Designing a minibinder against a bacterial nucleotidyltransferase

The site on this nucleotidyltransferase poses a problem of mixed chemistry. Its helices display oily side chains among charged ones, so a binder must cover nonpolar surface while leaving the charges water or a partner. All structures and binding effects here come from computation, not experiment.

Target sequence: MQPDQRDAALLWDMVKYSRLIGQITQDVAYAHYLKDRKLQLAVERAVEVVGEAARHVSPAFKEAHPEIPWRGIIAQRNVLAHEYGEINQDRLWMVVTERIPKLLEFLDRLELPPKPTDAET

Starting binder sequence: SKEEVKELKRIAKILKRRLKKLKKIMTPETPEDIKLLVKALENLIKEIEQKLDKIEEIGISEETEDTIEYLAGLSEAIGGQLTKTYKKVAKAN

Structure prediction before any mutation:
């Protein structure tokens, strides 16, 4: 199923921030990540953006693409939103190193239309 | 569902065995980064087991179904990390 213009924009945000997560954590050792608070904050925000975008994708598109783990992505964002003190960086590291690359594999298979650049201004 | 909780408990036992095998091939020369990661994996597997036990105690609801989905994703991620880490340690030996 081809995404409409709103869903396409949300899916591109998911791609953009998933790729950003990969870029900023590339070749980063786990011990370094645990000590680098600026990197942790960037990852926390990027994962939140991915989950928020996923939450807003239309029900129709989600039903057409059950291979994407929509509930899991949204649930991980909800866990982040409810962690009022320190976010569990061990769990977040698993999201970053294992879940995000797999999500990108699913997203790359969608053959998304070109990014919207003008239409709805 | 009750079936998903049973499956996740089975998966958690498999993850524990895989972690035990990984620990057996580690040496004092294993990098500190890997030792920290192994400790993190151990703590996360314990968390999964504890949450599954609590879900069995309190029962299935919309909230516990969301938690079940989250634990399924976490279990998969732990499995992937165990595979990668095992390969790194085995290659270094």
């Amino acid at each position: 199923m081809q995404p409409d213009q709103r869903d396409a924009a949300l899916l591109w945000d998911m791609v953009k921030y998933s790729r950003l997560i990969g870029q900023i954590t590339q070749d980063v050792a786990y011990a370094h990540y645990l000590k680098d608070r600026k990197l942790q904050l960037a990852v926390e925000r990027a994962v939140e953006v991915v989950g928020e975008a996923a939450r807003h994708v239309s029900p129709a598109f989600k039903e057409a693409h059950p291979e994407i783990p929509w509930r899991g992505i949204i649930a991980q964002r909800n866990v982040l939103a409810h962690e009022y003190g320190e976010i569990n960086q061990d769990r977040l590291w698993m999201v970053v190193t294992e879940r995000i690359p797999k999500l990108l594999e699913f997203l790359d298979r969608l053959e998304l239309p070109p990014k919207p650049t003008d239409a709805e201004t | 569902s009750k079936e998903e909780v049973k499956e996740l408990k089975r998966i958690a036992k498999i993850l524990k065995r895989r972690l035990k095998k990984l620990k057996k091939i580690m040496t004092p020369e294993t990098p500190e980064d890997i030792k920290l990661l192994v400790k993190a994996l151990e703590n996360l597997i314990k968390e999964i087991e504890q949450k599954l036990d609590k879900i069995e105690e309190i029962g299935i609801s919309e909230e516990t179904e969301d938690t079940i989905e989250y634990l399924a994703g976490l279990s998969e991620a732990i499995g992937g990390q165990l595979t990668k880490t095992y390969k790194k340690v085995a290659k270094a030996n």

The 93-residue binder faces the target with helices 2 and 3. Each candidate mutates the running best, initially the starting binder, and is compared with it.

1. Q: What happens with aspartate 33 to glutamine, alanine 77 to lysine and glycine 80 to alanine? A: The candidate ranks far worse, with no reliable binding geometry. Ala77 on helix 3 ordinarily nestles against target Met94, Glu98 and Arg99. Lysine may be too long there, though the mutations cannot be judged separately.

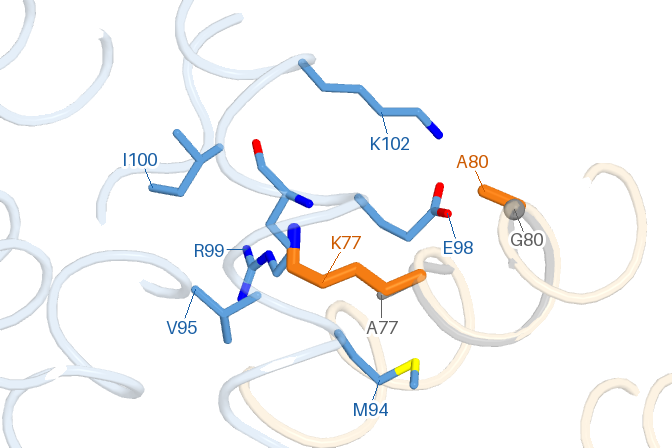
Alanine 77 to lysine and glycine 80 to alanine, overlaid on the earlier pose near target Met94, Glu98 and Arg99, with old side chains gray, new ones orange and target residues blue. Here and below, any dashes link polar atoms that lie close in one sampled model; the text goes by what most predictions agree on, which may be fewer bonds.

2. Q: How does glutamate 65 to leucine fare? A: It is expected to reduce affinity. Either side chain only grazes target Arg71, but binder Tyr70 and Gln81 lose hydrogen bonds to target Arg91 and Glu98. The local contacts do not explain why.

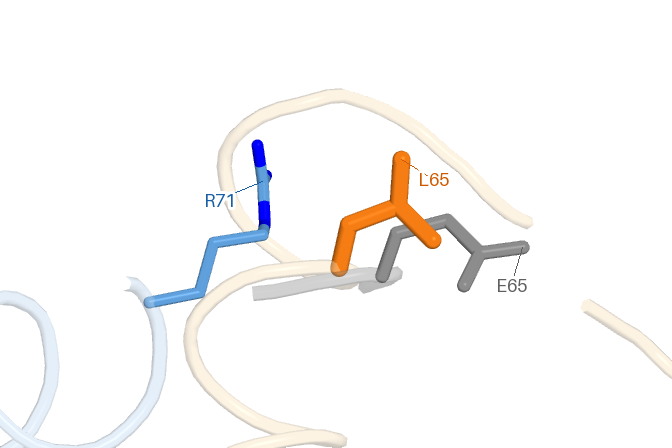
Glutamate 65 to leucine beside target Arg71.

3. Q: What about alanine 40 to glycine, glutamate 69 to aspartate and lysine 84 to alanine? A: Together they rank lower. Asp69 gains a salt bridge to target Arg71, but Gly40 scarcely reaches target Tyr30 and Asp90, and Ala84 gives up lysine's bonds to target Thr97 and Glu98. The losses apparently outweigh the gain.

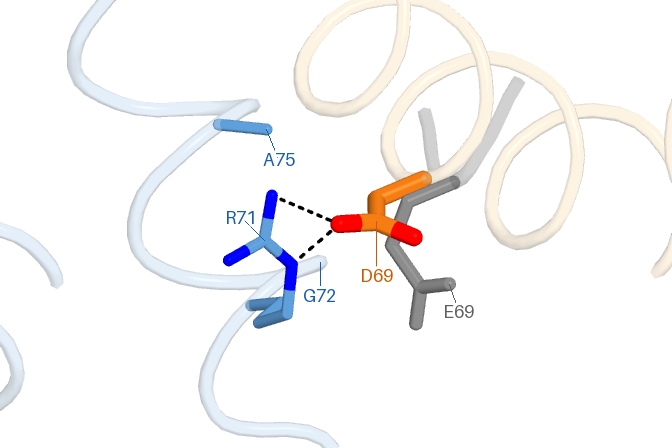
Glutamate 69 to aspartate near target Arg71, Gly72 and Ala75.

4. Q: What follows from aspartate 33 to phenylalanine, leucine 44 to aspartate and glycine 80 to proline? A: The set is predicted to be very harmful, and its placement is uncertain. Asp44 would put negative charge beside target Asp90, where leucine packs, and proline could disrupt helix 3.

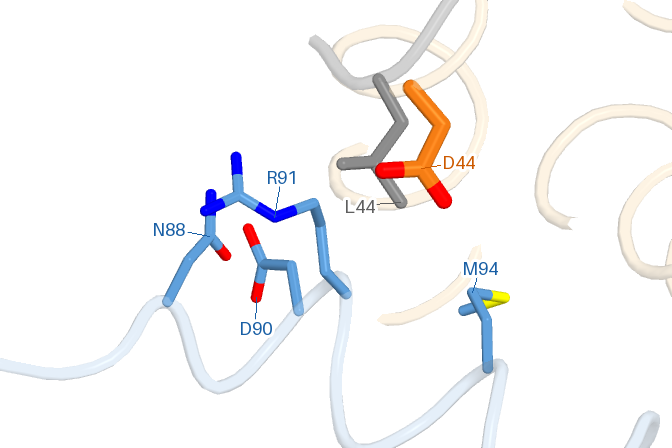
Leucine 44 to aspartate, overlaid on the earlier pose near target Asp90, Arg91 and Met94.

5. Q: How do leucine 37 to tryptophan, glycine 73 to glutamine and alanine 77 to phenylalanine compare? A: They rank far lower, without a dependable pose. The original residues lie near target Tyr30, Arg99 and Met94, respectively. Every replacement is larger, so crowding is plausible.

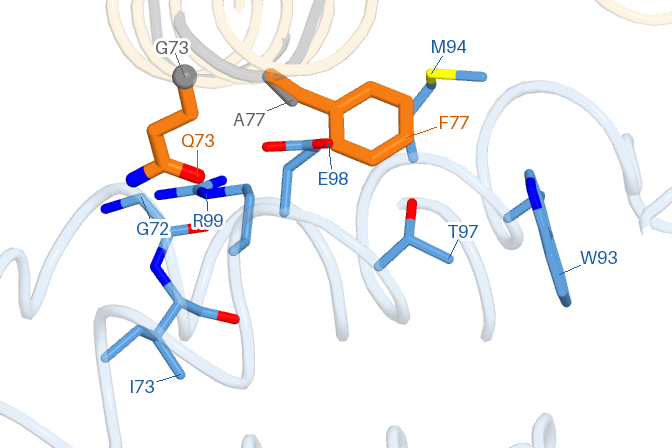
Alanine 77 to phenylalanine and glycine 73 to glutamine, overlaid on the earlier pose near target Met94, Glu98 and Arg99.

6. Q: What does leucine 74 to lysine do? A: This mutation is expected to reduce affinity sharply, and no convincing complex emerges. Leu74 rests on target Met94, so lysine would probably bury a charge against nonpolar surface, close to positive target Arg91.

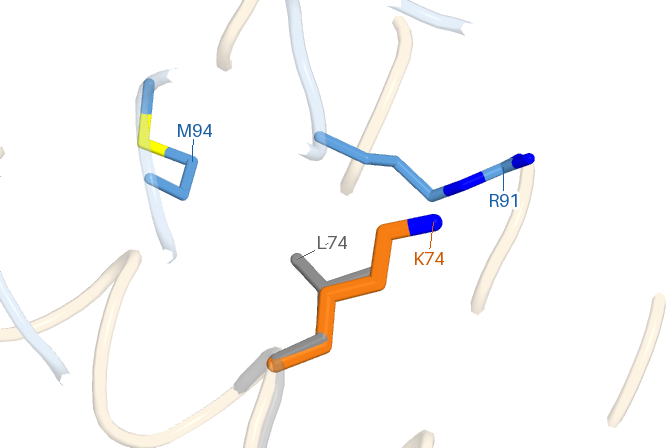
Leucine 74 to lysine, overlaid on the earlier pose beside target Arg91 and Met94.

7. Q: What comes of aspartate 33 to glutamine with lysine 84 to arginine? A: The pair ranks worse. Gln33 keeps a hydrogen bond to the target's Tyr30 backbone but loses aspartate's bond to Ala31 and its packing. Arg84 retains the salt bridge to target Glu98 but not the bond to Thr97. Conserving charge need not conserve geometry.

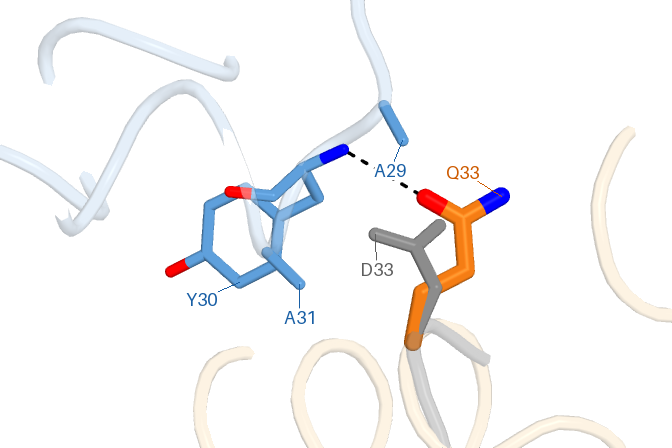
Aspartate 33 to glutamine beside target Ala29, Tyr30 and Ala31.

8. Q: And aspartate 33 to glutamine, glutamine 81 to lysine and lysine 84 to arginine? A: These are predicted to be harmful. Lys81 trades a side-chain hydrogen bond with target Glu98 for a salt bridge, which apparently cannot offset the contacts again lost at binder positions 33 and 84.

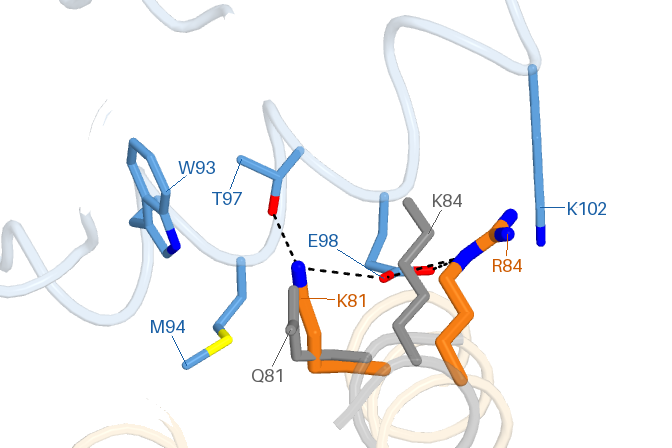
Glutamine 81 to lysine and lysine 84 to arginine near target Thr97 and Glu98.

9. Q: How do tyrosine 70 to phenylalanine, leucine 74 to isoleucine and lysine 87 to isoleucine fare? A: The candidate ranks higher and becomes the running best. Phe70 loses the hydrogen bond to target Arg91 but still packs against Ala75, Val79 and Arg91, and adds Gln76. Ile74 touches target Met94 more lightly, while position 87 makes no lasting contact. The ring may sit better without its hydroxyl, but no mutation is tested alone.

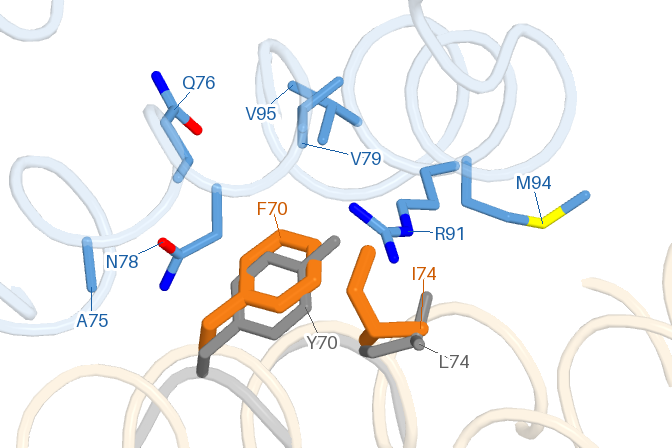
Tyrosine 70 to phenylalanine and leucine 74 to isoleucine near target Val79, Arg91 and Met94.

10. Q: What about aspartate 33 to proline, leucine 41 to glutamate and glutamine 81 to alanine? A: They rank far worse. Pro33 loses its hold on target Tyr30 and Ala31, Glu41 sets a charge against target Met94, and Ala81 lacks glutamine's hydrogen bonds to target Thr97 and Glu98. Each could contribute.

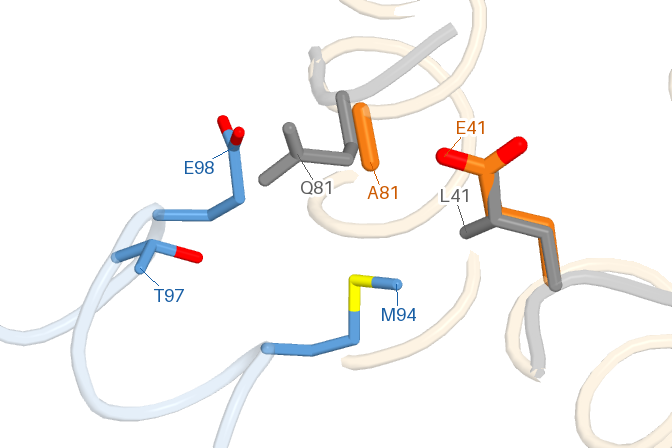
Glutamine 81 to alanine and leucine 41 to glutamate near target Met94, Thr97 and Glu98.

11. Q: What results from leucine 37 to glutamine with glutamate 76 to aspartate? A: The pair is expected to reduce affinity greatly. Gln37 still meets target Tyr30, and Asp76 still pairs with target Lys102. These contacts explain little, although burying a polar amide may be costly.

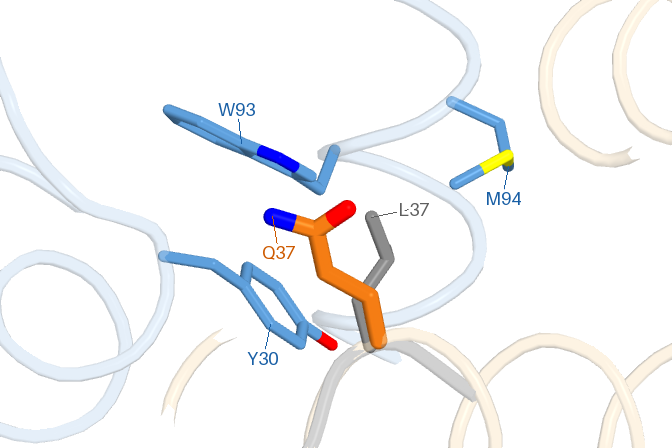
Leucine 37 to glutamine near target Tyr30, Trp93 and Met94.

12. Q: What happens with aspartate 33 to glutamate, leucine 44 to asparagine and glycine 80 to alanine? A: The set is predicted to be harmless but no improvement, so it is not kept. Glu33 preserves aspartate's contacts, Asn44 exchanges packing on target Met94 and Asp90 for a hydrogen bond to the Asp90 backbone, and Ala80 just brushes target Glu98. This tolerance, with Gln33 holding a pose in candidate 7, points to Lys77 as candidate 1's likeliest problem.

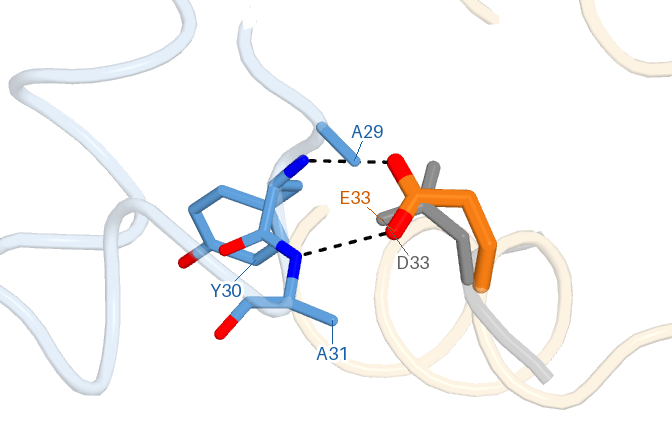
Aspartate 33 to glutamate beside target Ala29, Tyr30 and Ala31.

13. Q: How do leucine 37 to phenylalanine and serine 75 to alanine compare? A: They are expected to enhance affinity, and both carry forward. Where leucine reaches only target Tyr30, Phe37 on helix 2 also covers Trp93 and Met94, though binder Asp33 loses its grip on Tyr30. Position 75 stays clear of the target.

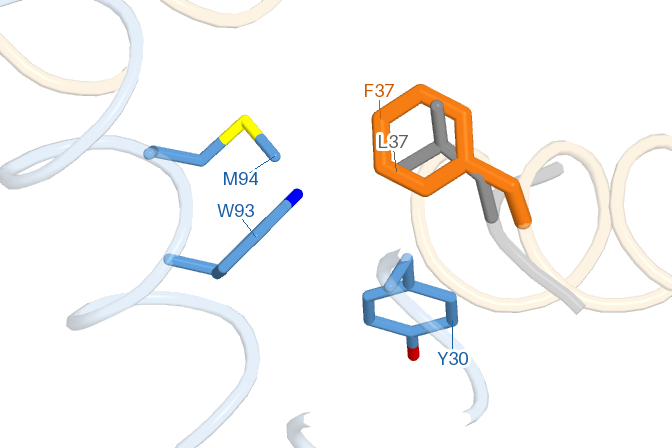
Leucine 37 to phenylalanine near target Tyr30, Trp93 and Met94.

14. Q: What does phenylalanine 37 to leucine do? A: It ranks lower. Position 37 loses target Trp93 and Met94, while binder Asp33 recovers its contacts. Because Ala75 remains, this isolates the benefit of phenylalanine, which probably fills the hydrophobic patch better.

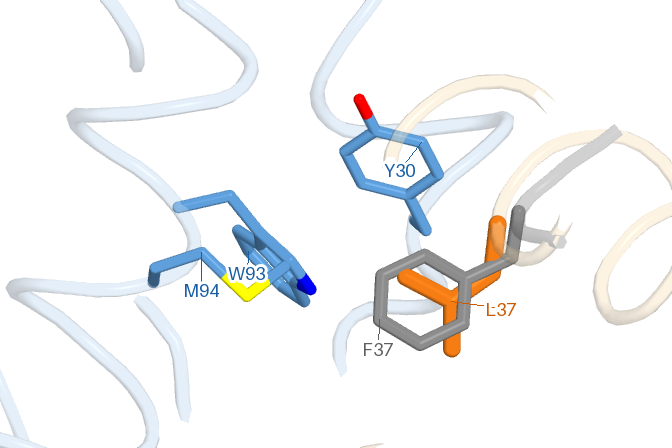
Phenylalanine 37 to leucine near target Tyr30, Trp93 and Met94.

15. Q: What about glutamate 65 to arginine with glycine 73 to aspartate? A: The combination ranks far lower. Arg65 loses glutamate's faint contact with target Arg71. Asp73 forms a salt bridge with target Arg99, but binder Phe37, Glu76 and Ile78 lose contacts with target Trp93, Lys102 and Met94, respectively, suggesting a shifted fit.

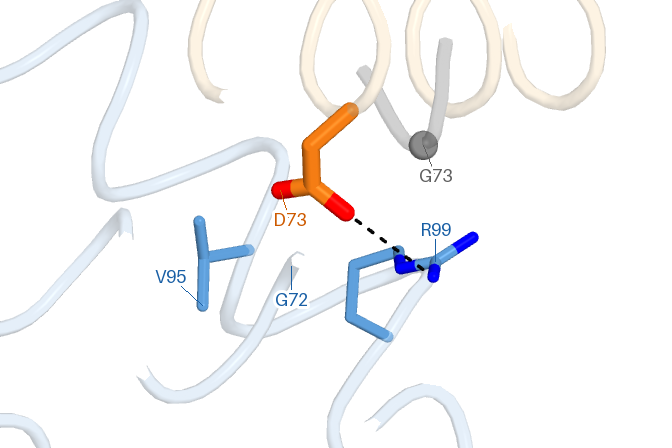
Glycine 73 to aspartate near target Gly72, Val95 and Arg99.

16. Q: How do glutamate 47 to tyrosine and phenylalanine 70 to isoleucine fare? A: They are predicted to be strongly harmful, leaving the pose unresolved. Tyrosine cannot reproduce Glu47's salt bridge to target Arg91, and isoleucine may underfill the ring's place among target Gln76, Val79, Leu80 and Val95. Either could be responsible.

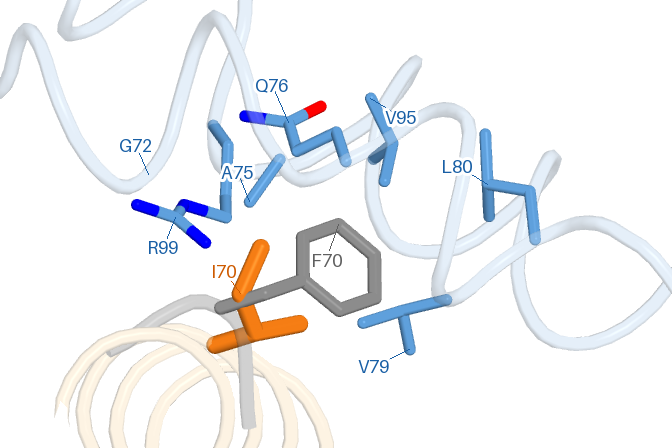
Phenylalanine 70 to isoleucine, overlaid on the earlier pose near target Gln76, Val79, Leu80 and Val95.

17. Q: What follows from threonine 67 to isoleucine? A: It ranks better and joins the running best. Ile67 touches target Val79 less than threonine does, so direct packing does not explain the gain. Nearby, binder Asp66 gains a hydrogen bond to target Asn78 and binder Glu69 meets target Gly72, perhaps because helix 3 settles differently.

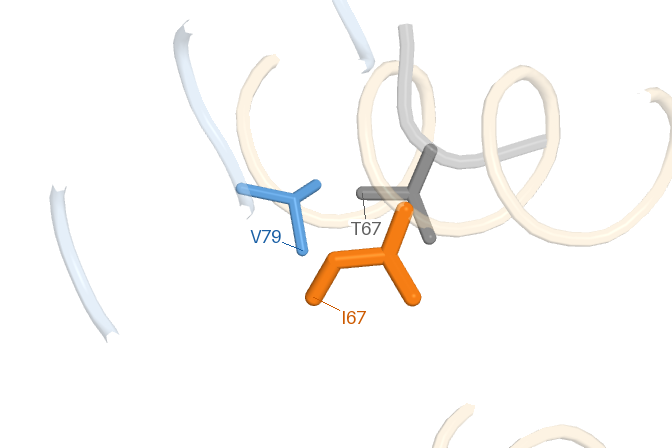
Threonine 67 to isoleucine beside target Val79.

18. Q: What does glycine 73 to aspartate do alone? A: It ranks far worse. The salt bridge to target Arg99 forms again, while binder Glu47 and Glu69 lose packing on target Arg91 and Ala75. The helices may approach too closely here for such a side chain, which would also fit Gln73 in candidate 5.

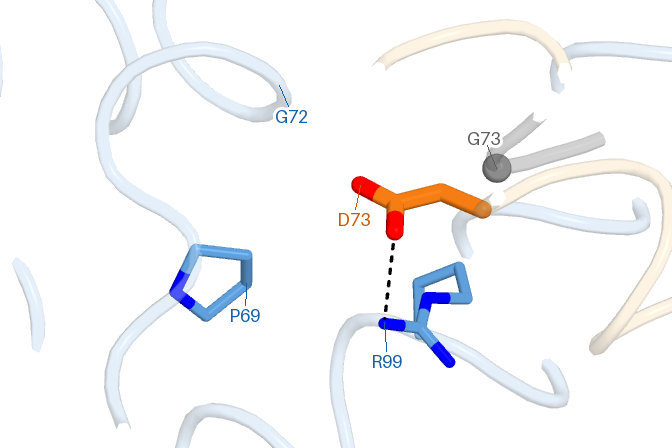
Glycine 73 to aspartate near target Pro69, Gly72 and Arg99.

The overall best is candidate 17, which ranks far higher than the start and has a confidently predicted interface. Its new residues are Phe37, Ile67, Phe70, Ile74, Ala75 and Ile87.

Final binder sequence: SKEEVKELKRIAKILKRRLKKLKKIMTPETPEDIKLFVKALENLIKEIEQKLDKIEEIGISEETEDIIEFLAGIAEAIGGQLTKTYIKVAKAN

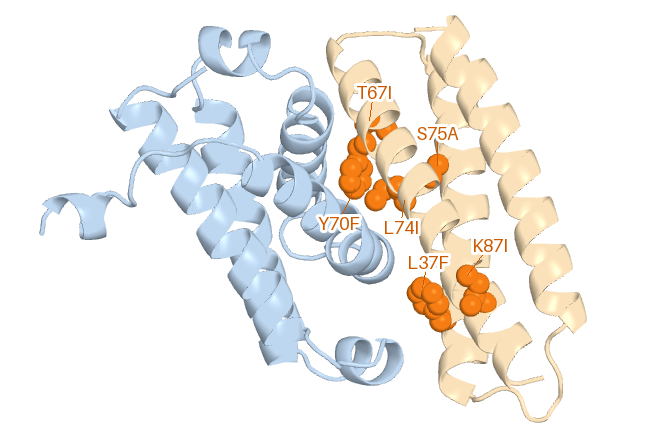
The final complex, with the target pale blue, the binder pale orange and side chains that differ from the start as orange spheres.

What does this target want? The predictions favor a nonpolar center around target Met94, supplied by binder Leu41, Ile74, Ile78 and a small Ala77. They favor phenylalanine at binder position 37, spanning target Tyr30, Trp93 and Met94, and at 70, against target Val79. Ile67 is also preferred, for less obvious reasons.

Around that center, the favored design matches polar groups: binder Glu47, Asp66 and Glu76 pair with target Arg91, Arg71 and Lys102, binder Gln81 hydrogen-bonds to target Thr97 and Glu98, and binder Lys84 pairs with that same glutamate.

The predictions argue against lysine at binder position 74, leucine at 65 and aspartate in place of Gly73, even though that aspartate makes a salt bridge. Less certainly, since these mutations come in groups, they disfavor bulk at 77, polar or charged residues at 37 and 41, and proline at the interface.